The target is the phytocyanin domain of Arabidopsis thaliana uclacyanin-3.

Target sequence: ATFKVGDISGWTSNLDYTVWLTGKTFRVGDTLEFVYGLSHSVSVVDKAGYDNCDSSGATQNFADGDTKIDLTTVGTMHFLCPTFGHCKNGMKLAVPVLA

Starting antibody Fv, numbered sequentially along each chain: VH: EVQLVESGGGLVQPGGSLRLSCAASGFTLKNFIMNWVRQAPGKGLEWVGEIRRRSKIPTTHYAESVKGRFTISRDDSKNSLYLQMNSLKTEDTAVYYCARYGPGDPETPGGTVSEAPWGQGTTVTVSS VL: DIVMTQTPLSLSVTPGQPASISCKSSQSLLDKFGDILLNWVLQKPGQSPQRLIYEASYRDSGVPDRFSGSGSGTDFTLKISRVEAEDVGVYYCMQALSLITFGQGTKLEIK

The predicted pose of the binder on its target:
Amino acid sequence: ATFKVGDISGWTSNLDYTVWLTGKTFRVGDTLEFVYGLSHSVSVVDKAGYDNCDSSGATQNFADGDTKIDLTTVGTMHFLCPTFGHCKNGMKLAVPVLA
Amino acid sequence: EVQLVESGGGLVQPGGSLRLSCAASGFTLKNFIMNWVRQAPGKGLEWVGEIRRRSKIPTTHYAESVKGRFTISRDDSKNSLYLQMNSLKTEDTAVYYCARYGPGDPETPGGTVSEAPWGQGTTVTVSS
Amino acid sequence: DIVMTQTPLSLSVTPGQPASISCKSSQSLLDKFGDILLNWVLQKPGQSPQRLIYEASYRDSGVPDRFSGSGSGTDFTLKISRVEAEDVGVYYCMQALSLITFGQGTKLEIK
């Protein structure tokens, strides 16, 4: 299945993504879609990067306004927007992925 | 390091065709909004068009002055952007740049997602 | 298309003196997330363009603090507090809200 991160609100600095995660189950083969304005981007980071809002070690970076990321590995994937102040204001997401 | 290098410019007669290339290094080109921008001799910058990833099918947009004649594409295996120019006119004479759109400054220094590099340009001359 | 109008189109400045360039857009450049999608780009003689200012007021990495941008909505200004010889070139405002468009450019010269 494809999950639009944040639903109608999309990927933005003014949404609580822990609320968005509630009641959702993510499995290998699912896809996350991030829709956002041009001031934002999506970085795929490890847990340390997620905790510290640090994208310098990101494995993937996207800035195309409509990013689709396939969930390919069991475990927790971590995402953030690296734009100054955004991640610390809650623009980050930790997605548990099941088999 | 993030770099863009254009090539394929040259002299062509009106009505002719030319294909420009832009090789990207230091980033995955398909993950970013990419633009072609041109500059006629002695004139300002003119946006030509864009390509961006949207879903699994890229989306392109063009300036009215080139719509129907120019086509932007990319080759993901070569990390390269192309501009196919058909039905060329003398007013298409310009230096052509490829450029990456970059969002704002990163929270942590050392990230490259915010960079907005331009290539050094390739010259197209359309004359008889 | 969003029309970008720059004034002046040419500016001749004595070194050490301030310079100011105005840019007006045909519609607001504020997006629905509260971000202002106006950039300033400099093309020095014989060089490719390079971004100076993003989101109307934030300097790109390596840009001296004598450059400052301001404005919101439709009216924007780039200021250079003390012009230096290396600042010579053509300055463009550029909107990224809806398909990129550029202003006509402002040529800065030293007199």
């Amino acid at each position: 299945a494809t999950f639009k991160v944040g639903d109608i609100s999309g990927w933005t600095s003014n949404l609580d993504y822990t609320v968005w995660l509630t009641g959702k189950t993510f499995r290998v083969g699912d896809t996350l879609e991030f829709v956002y304005g041009l001031s934002h981007s999506v970085s795929v980071v490890d847990k340390a990067g997620y905790d510290n809002c640090d994208s310098s070690g990101a494995t993937q970076n996207f800035a195309d306004g409509d990013t689709k990321i396939d969930l390919t590995t069991v475990g927790t994937m971590h995402f953030l927007c690296p734009t100054f102040g955004h991640c610390k204001n809650g623009m980050k997401l930790a997605v548990p992925v099941l088999a | 390091e993030v770099q863009l290098v254009e090539s394929g410019g040259g002299l062509v007669q009106p009505g002719g065709s030319l294909r420009l290339s832009c090789a990207a290094s230091g980033f995955t080109l398909k993950n970013f909004i990419m633009n072609w921008v041109r500059q006629a001799p002695g004139k300002g910058l003119e946006w030509v068009g864009e390509i961006r990833r949207r879903s699994k099918i890229p989306t392109t947009h063009y300036a009215e002055s080139v719509k129907g004649r120019f086509t932007i594409s990319r080759d993901d295996s070569k990390n390269s952007l192309y501009l196919q120019m058909n039905s060329l006119k003398t007013e298409d004479t310009a230096v052509y740049y490829c450029a990456r759109y970059g969002p704002g400054d990163p929270e942590t220094p050392g990230g490259t997602v915010s960079e907005a590099p331009w290539g050094q340009g390739t010259t197209v001359t359309v004359s008889s | 298309d969003i029309v970008m109008t720059q004034t002046p189109l040419s500016l001749s400045v004595t070194p050490g003196q301030p310079a100011s360039i105005s840019c007006k857009s045909s519609q607001s450049l504020l997006d629905k997330f509260g971000d202002i999608l106006l950039n300033w780009v400099l093309q020095k003689p014989g060089q490719s363009p390079q971004r100076l200012i993003y989101e109307a007021s934030y300097r790109d990495s390596g840009v001296p603090d004598r450059f400052s941008g301001s404005g919101s909505g439709t009216d924007f200004t780039l200021k250079i507090s003390r012009v230096e010889a290396e600042d010579v070139g053509v300055y463009y405002c550029m909107q990224a809200l809806s398909l990129i468009t550029f202003g006509q450019g402002t040529k800065l010269e030293i007199k």

All structures and outcomes below are a model's predictions, plausible but untested by experiment.

The first mutant carries light-chain I100T in CDR-L3, and computed binding drops sharply relative to the starting design, which is the initial template. Ile100 has no steady contact with the target, and the mutant cannot be placed on it reliably, so contacts do not explain the loss.

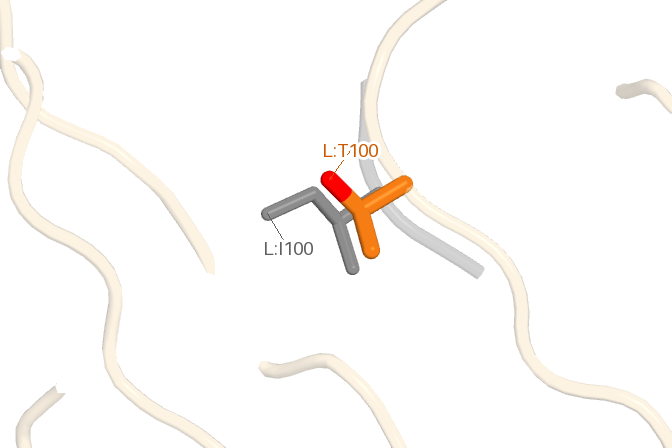
Light-chain I100T, with the old side chain in gray and the new in orange; target residues, blue when shown, are too distant to appear. Only one of the repeated predictions is pictured each time, with dashes for its possible hydrogen bonds; the discussion ignores those that don't recur across predictions.

Light-chain A96F, also in CDR-L3, lowers computed binding. Ala96 only grazes target Leu38, and the mutant has no dependable bound structure. The site may lack room for an aromatic ring.

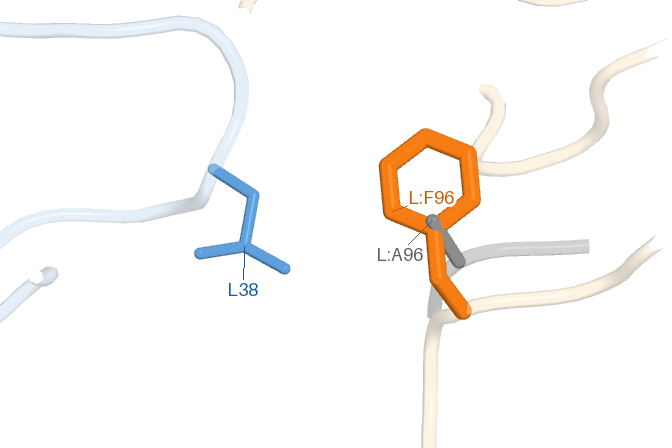
Light-chain A96F beside target Leu38.

With heavy-chain R53F in CDR-H2, computed binding goes down. Arg53 lightly touches target Asp64, Asp66 and Lys68, whereas the phenylalanine rests against Asp64, Gly65 and Asp66. A nonpolar ring is probably a poorer partner for this acidic patch. Elsewhere, heavy-chain Asp105 loses its backbone hydrogen bond to target Phe84.

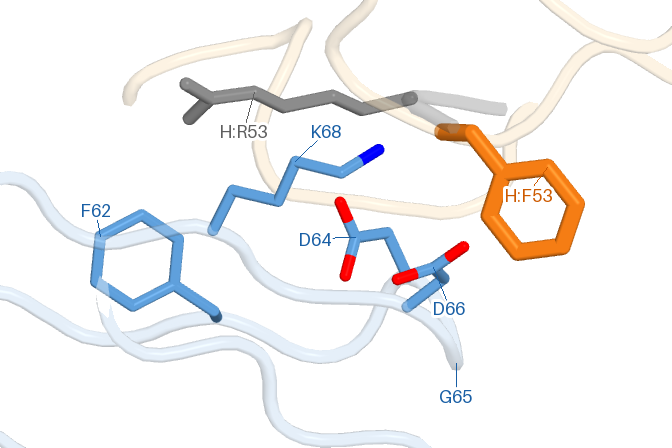
Heavy-chain R53F with target Asp64, Gly65, Asp66 and Lys68.

Pairing heavy-chain R53N with light-chain A96F sends computed binding far down. The original residues make only marginal contacts, and the new ones cannot be located with confidence. Because A96F alone costs less, replacing Arg53 appears to add to the damage.

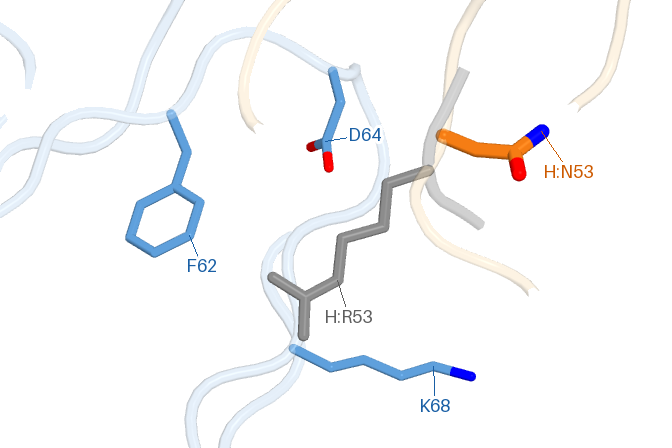
Heavy-chain R53N with target Phe62, Asp64 and Lys68.

Heavy-chain K56H and D105V with light-chain A96V leave computed binding about level. His56 hydrogen-bonds to target Lys68, where Lys56 had no steady partner. Val105 packs against target Thr83 but gives up the backbone bond to Phe84, and Val96, like alanine, merely brushes target Leu38. Heavy-chain Glu107 also loses contacts with target Pro82, Phe84 and Lys88. Gains and losses may cancel, and the template is retained.

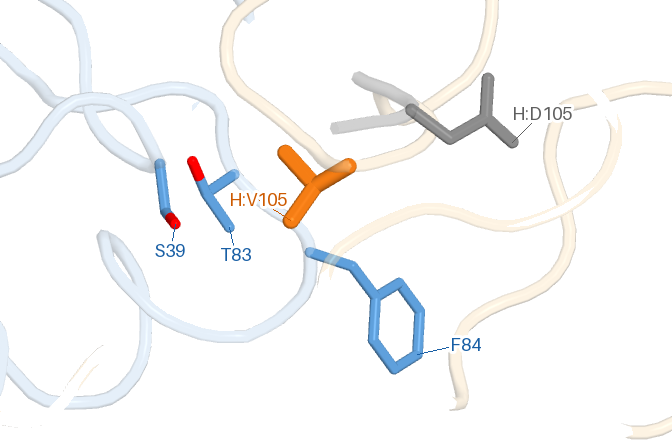
Heavy-chain D105V with target Ser39, Thr83 and Phe84.

Heavy-chain P103N in CDR-H3 causes a large fall in computed binding. Pro103 sits against target Ser39, His40 and Ala63, while the mutant yields no trustworthy complex. A polar amide may be hard to accommodate in this close-fitting spot.

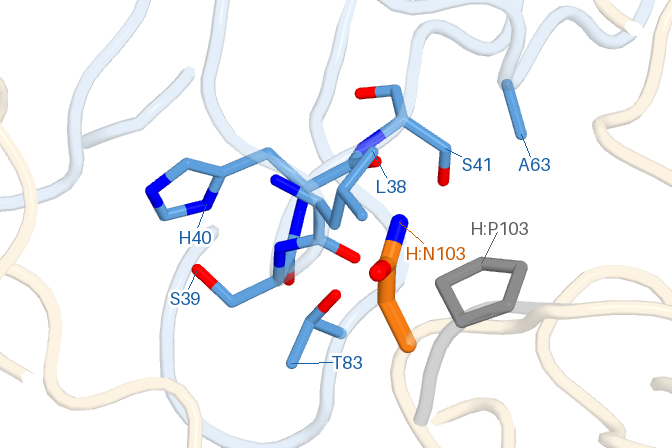
Heavy-chain P103N among target Leu38, Ser39, His40 and Ala63.

Further along that loop, heavy-chain P106F brings computed binding down. Pro106 skims target Pro82 and Phe84, and the phenylalanine's position is uncertain. Added bulk or an altered loop shape could be responsible.

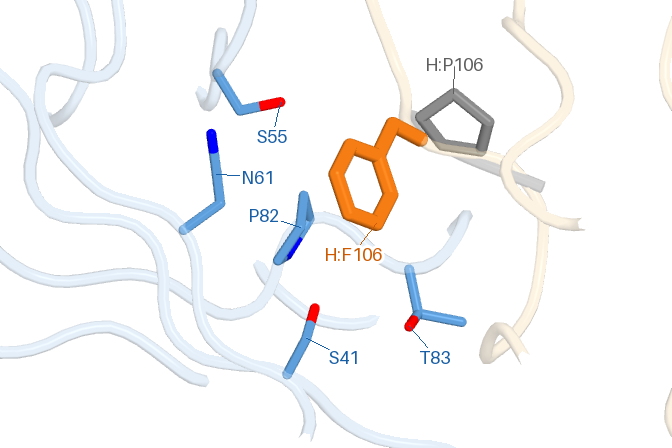
Heavy-chain P106F near target Asn61, Pro82 and Thr83.

When heavy-chain I33Y and P103V are combined with light-chain F33Y, computed binding falls steeply. Each replaces a packing residue: Ile33 in CDR-H1 meets target Asp64, Pro103 meets target Ser39, His40 and Ala63, and Phe33 in CDR-L1 meets target Thr12, Tyr36 and Gly37. No reliable complex emerges, and no single substitution can be blamed.

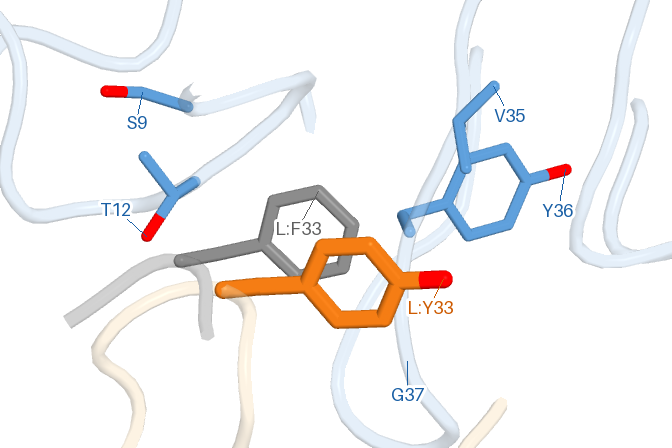
Light-chain F33Y near target Thr12, Tyr36 and Gly37, with the old binder overlaid on the new pose.

Heavy-chain R53M, S55D and Y101A together probably reduce computed binding. Met53 hardly reaches target Asp64, and Ala101 loses the tyrosine's packing against target Leu38. Unlike the unengaged serine, Asp55 forms a salt bridge with target Lys68, but it also approaches the like charges of target Glu33 and Asp66. Repulsion and lost packing may both contribute.

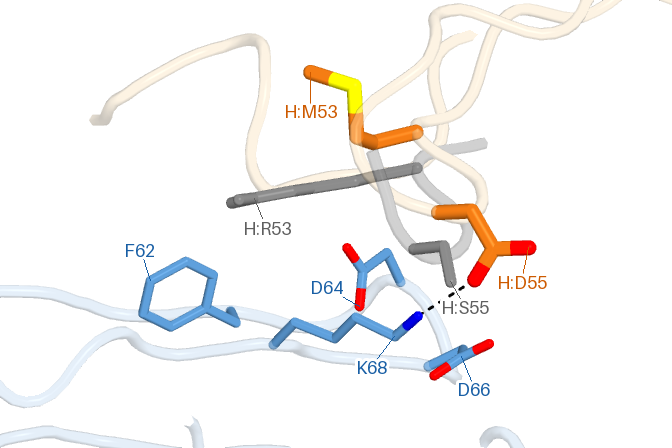
Heavy-chain S55D and R53M with target Asp64, Asp66 and Lys68.

The next mutant combines heavy-chain S55G and G102V with light-chain K32R, and computed binding goes up, making it the template. None of the replaced residues holds a steady contact. Gly55 now grazes target Asp66 and Lys68, Arg32 grazes target Ile8, and Val102 remains unengaged. Such faint contacts neither explain the gain nor show which substitution supplies it.

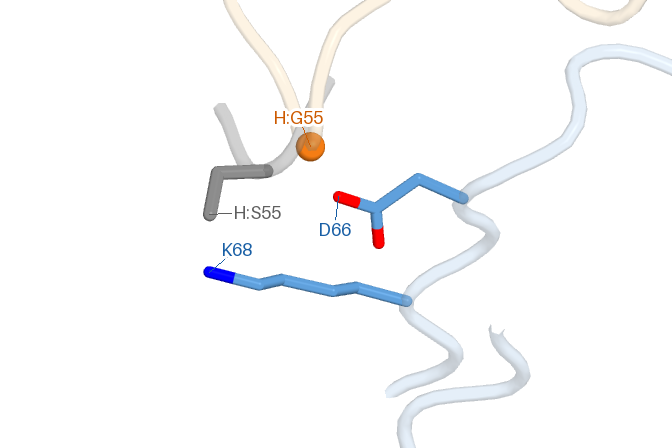
Heavy-chain S55G beside target Asp66 and Lys68.

On this template, heavy-chain Y101L in CDR-H3 decreases computed binding. Tyr101 packs against target Leu38 and hydrogen-bonds to its backbone, and leucine does neither. Light-chain Asp35 also loses its hydrogen bond to target Ser39. Since alanine likewise failed to reach Leu38, the site seems to need tyrosine's length, and perhaps its hydroxyl.

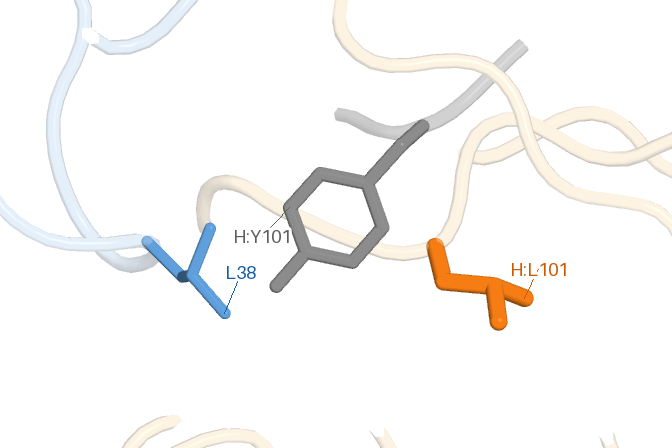
Heavy-chain Y101L beside target Leu38.

Heavy-chain D105P raises computed binding and is carried forward. Both residues make a backbone hydrogen bond with target Phe84, so no new contact accounts for the rise. Proline may stiffen CDR-H3 in a shape suited to that bond, which the earlier valine-containing mutant lacked.

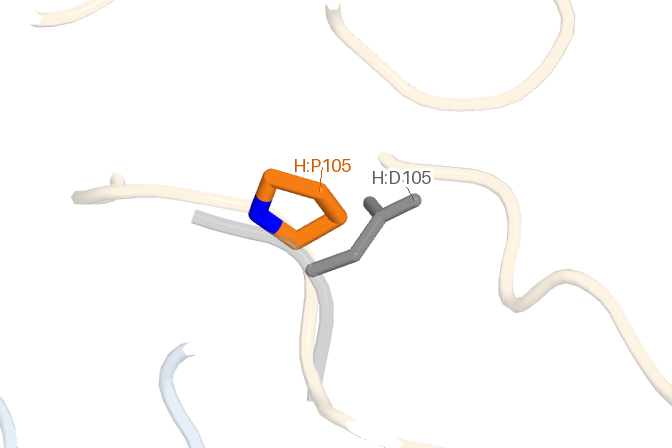
Heavy-chain D105P, with no target residue near enough to draw.

After heavy-chain T112E in CDR-H3, computed binding is essentially unchanged, and the template stays. Thr112 has no lasting contact, while the longer glutamate lies against target Asn61 and hydrogen-bonds to it. The cost of drawing a charged group out of water may offset that bond.

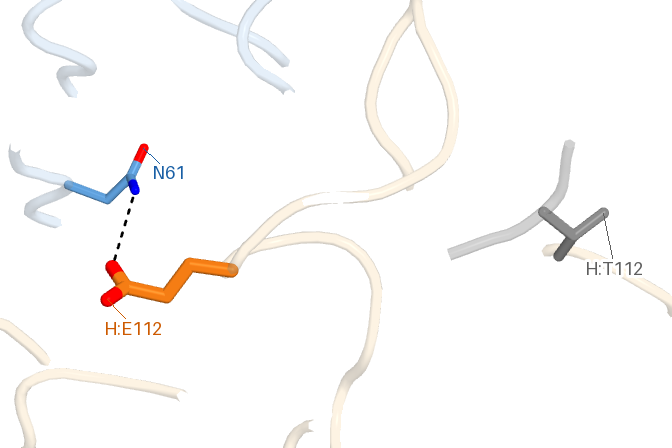
Heavy-chain T112E near target Asn61, with the old binder overlaid on the new pose.

Heavy-chain P103G together with T112E moves computed binding up, and both enter the template. Glu112 again engages target Asn61, while Gly103 trades proline's packing on target Ser39 and His40 for light contact with Leu38 and Ser39. As T112E alone was neutral, the gain points to glycine, at least alongside Glu112. Having no side chain may let the backbone settle closer, consistent with the poor results of the asparagine and valine mutants.

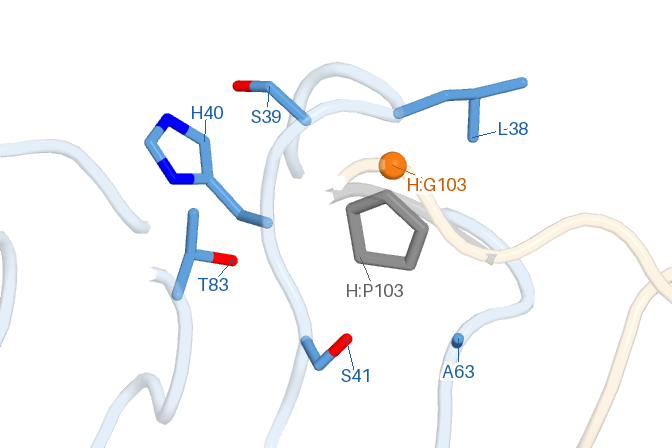
Heavy-chain P103G among target Leu38, Ser39, His40 and Ala63.

With heavy-chain G55N and E112H plus light-chain D35L, computed binding goes down by a wide margin. Asn55 hydrogen-bonds to target Lys68 in place of glycine's backbone bond to Asp66, and His112 loses hold of target Asn61. In CDR-L1, Leu35 packs against target His40 and His86 but cannot reproduce aspartate's hydrogen bonds to Ser39 and His40. The lost polar contacts are a likely cause, though their shares cannot be separated.

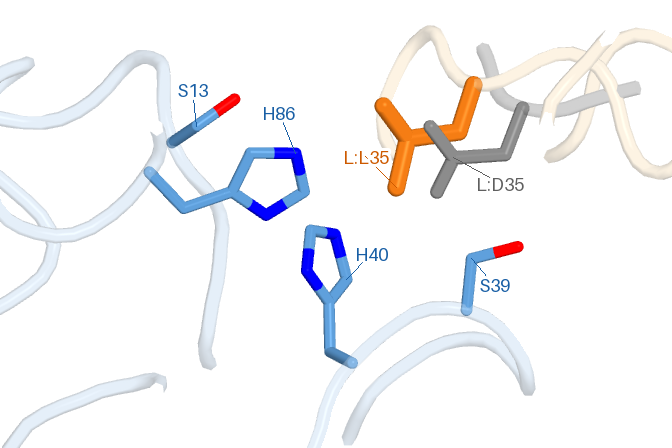
Light-chain D35L with target Ser39, His40 and His86.

Heavy-chain K56R in CDR-H2 increases computed binding and joins the template. Arginine keeps the salt bridge that Lys56 now makes with target Asp70 and adds packing against target Lys68. Its longer reach and broad guanidinium group plausibly let it do both.

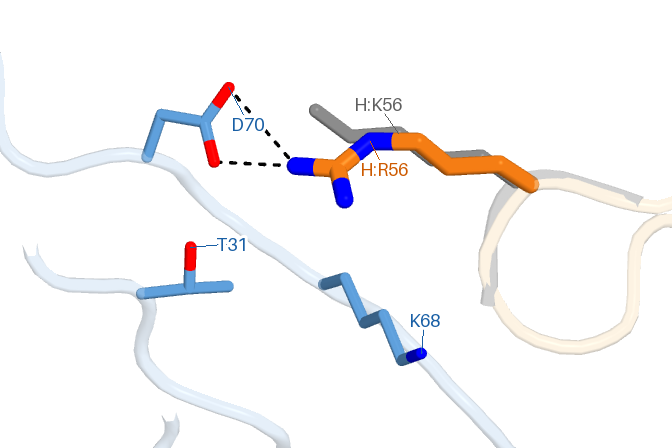
Heavy-chain K56R with target Thr31, Lys68 and Asp70.

Heavy-chain E115G in CDR-H3 nudges computed binding up slightly and is kept. Neither residue contacts the target steadily, and heavy-chain Pro106 loses its packing on target Pro82, so the contacts leave this small gain unexplained.

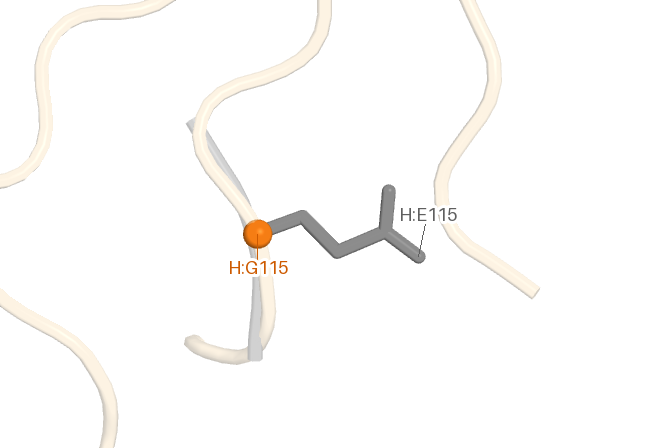
Heavy-chain E115G, with no target residue near enough to draw.

This last mutant is the best design overall, with computed binding far above that of the start. It carries heavy-chain S55G, K56R, G102V, P103G, D105P, T112E and E115G, and light-chain K32R.

Final sequence: VH: EVQLVESGGGLVQPGGSLRLSCAASGFTLKNFIMNWVRQAPGKGLEWVGEIRRRGRIPTTHYAESVKGRFTISRDDSKNSLYLQMNSLKTEDTAVYYCARYVGGPPETPGGEVSGAPWGQGTTVTVSS VL: DIVMTQTPLSLSVTPGQPASISCKSSQSLLDRFGDILLNWVLQKPGQSPQRLIYEASYRDSGVPDRFSGSGSGTDFTLKISRVEAEDVGVYYCMQALSLITFGQGTKLEIK

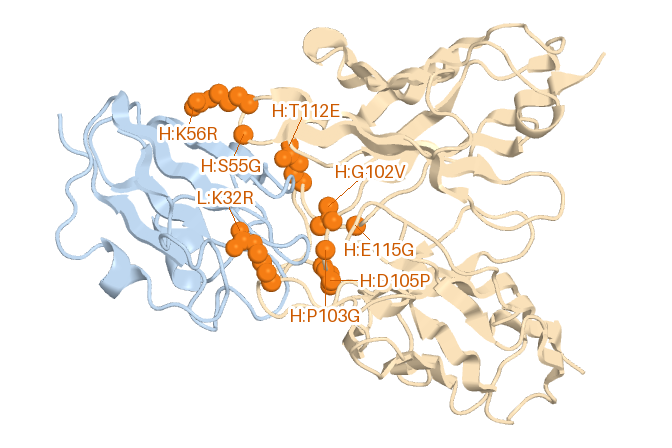
The final complex, with the target in pale blue, the binder in pale orange and side chains that differ from the start as orange spheres.

Against this target, the predictions favor close backbone contact supported by well-placed polar side chains. In heavy-chain CDR-H3, that means Tyr101 packing on target Leu38, Gly103 bonding to the Leu38 backbone, and Pro105 bonding to the backbone of target Phe84. Heavy-chain Glu107, never varied, spans target Pro82, Phe84, Gly85 and Lys88, while heavy-chain Asn31, Phe32 and Ile33 cover target Asn61 to Asp64. In CDR-H2, the preferred pattern is glycine at 55 beside target Asp66 and arginine at 56 pairing with target Asp70. The light chain contributes aromatic Phe33 against target Tyr36 and Gly37, and hydrogen-bonding Asp35 at target Ser39 and His40.

The predictions disfavor phenylalanine at heavy-chain 53 or 106 or light-chain 96, asparagine at heavy-chain 103, shortening heavy-chain Tyr101, and threonine at light-chain 100. An acid at heavy-chain 55 and a nonpolar residue at light-chain 35 are also suspect, although each was tried only in combination.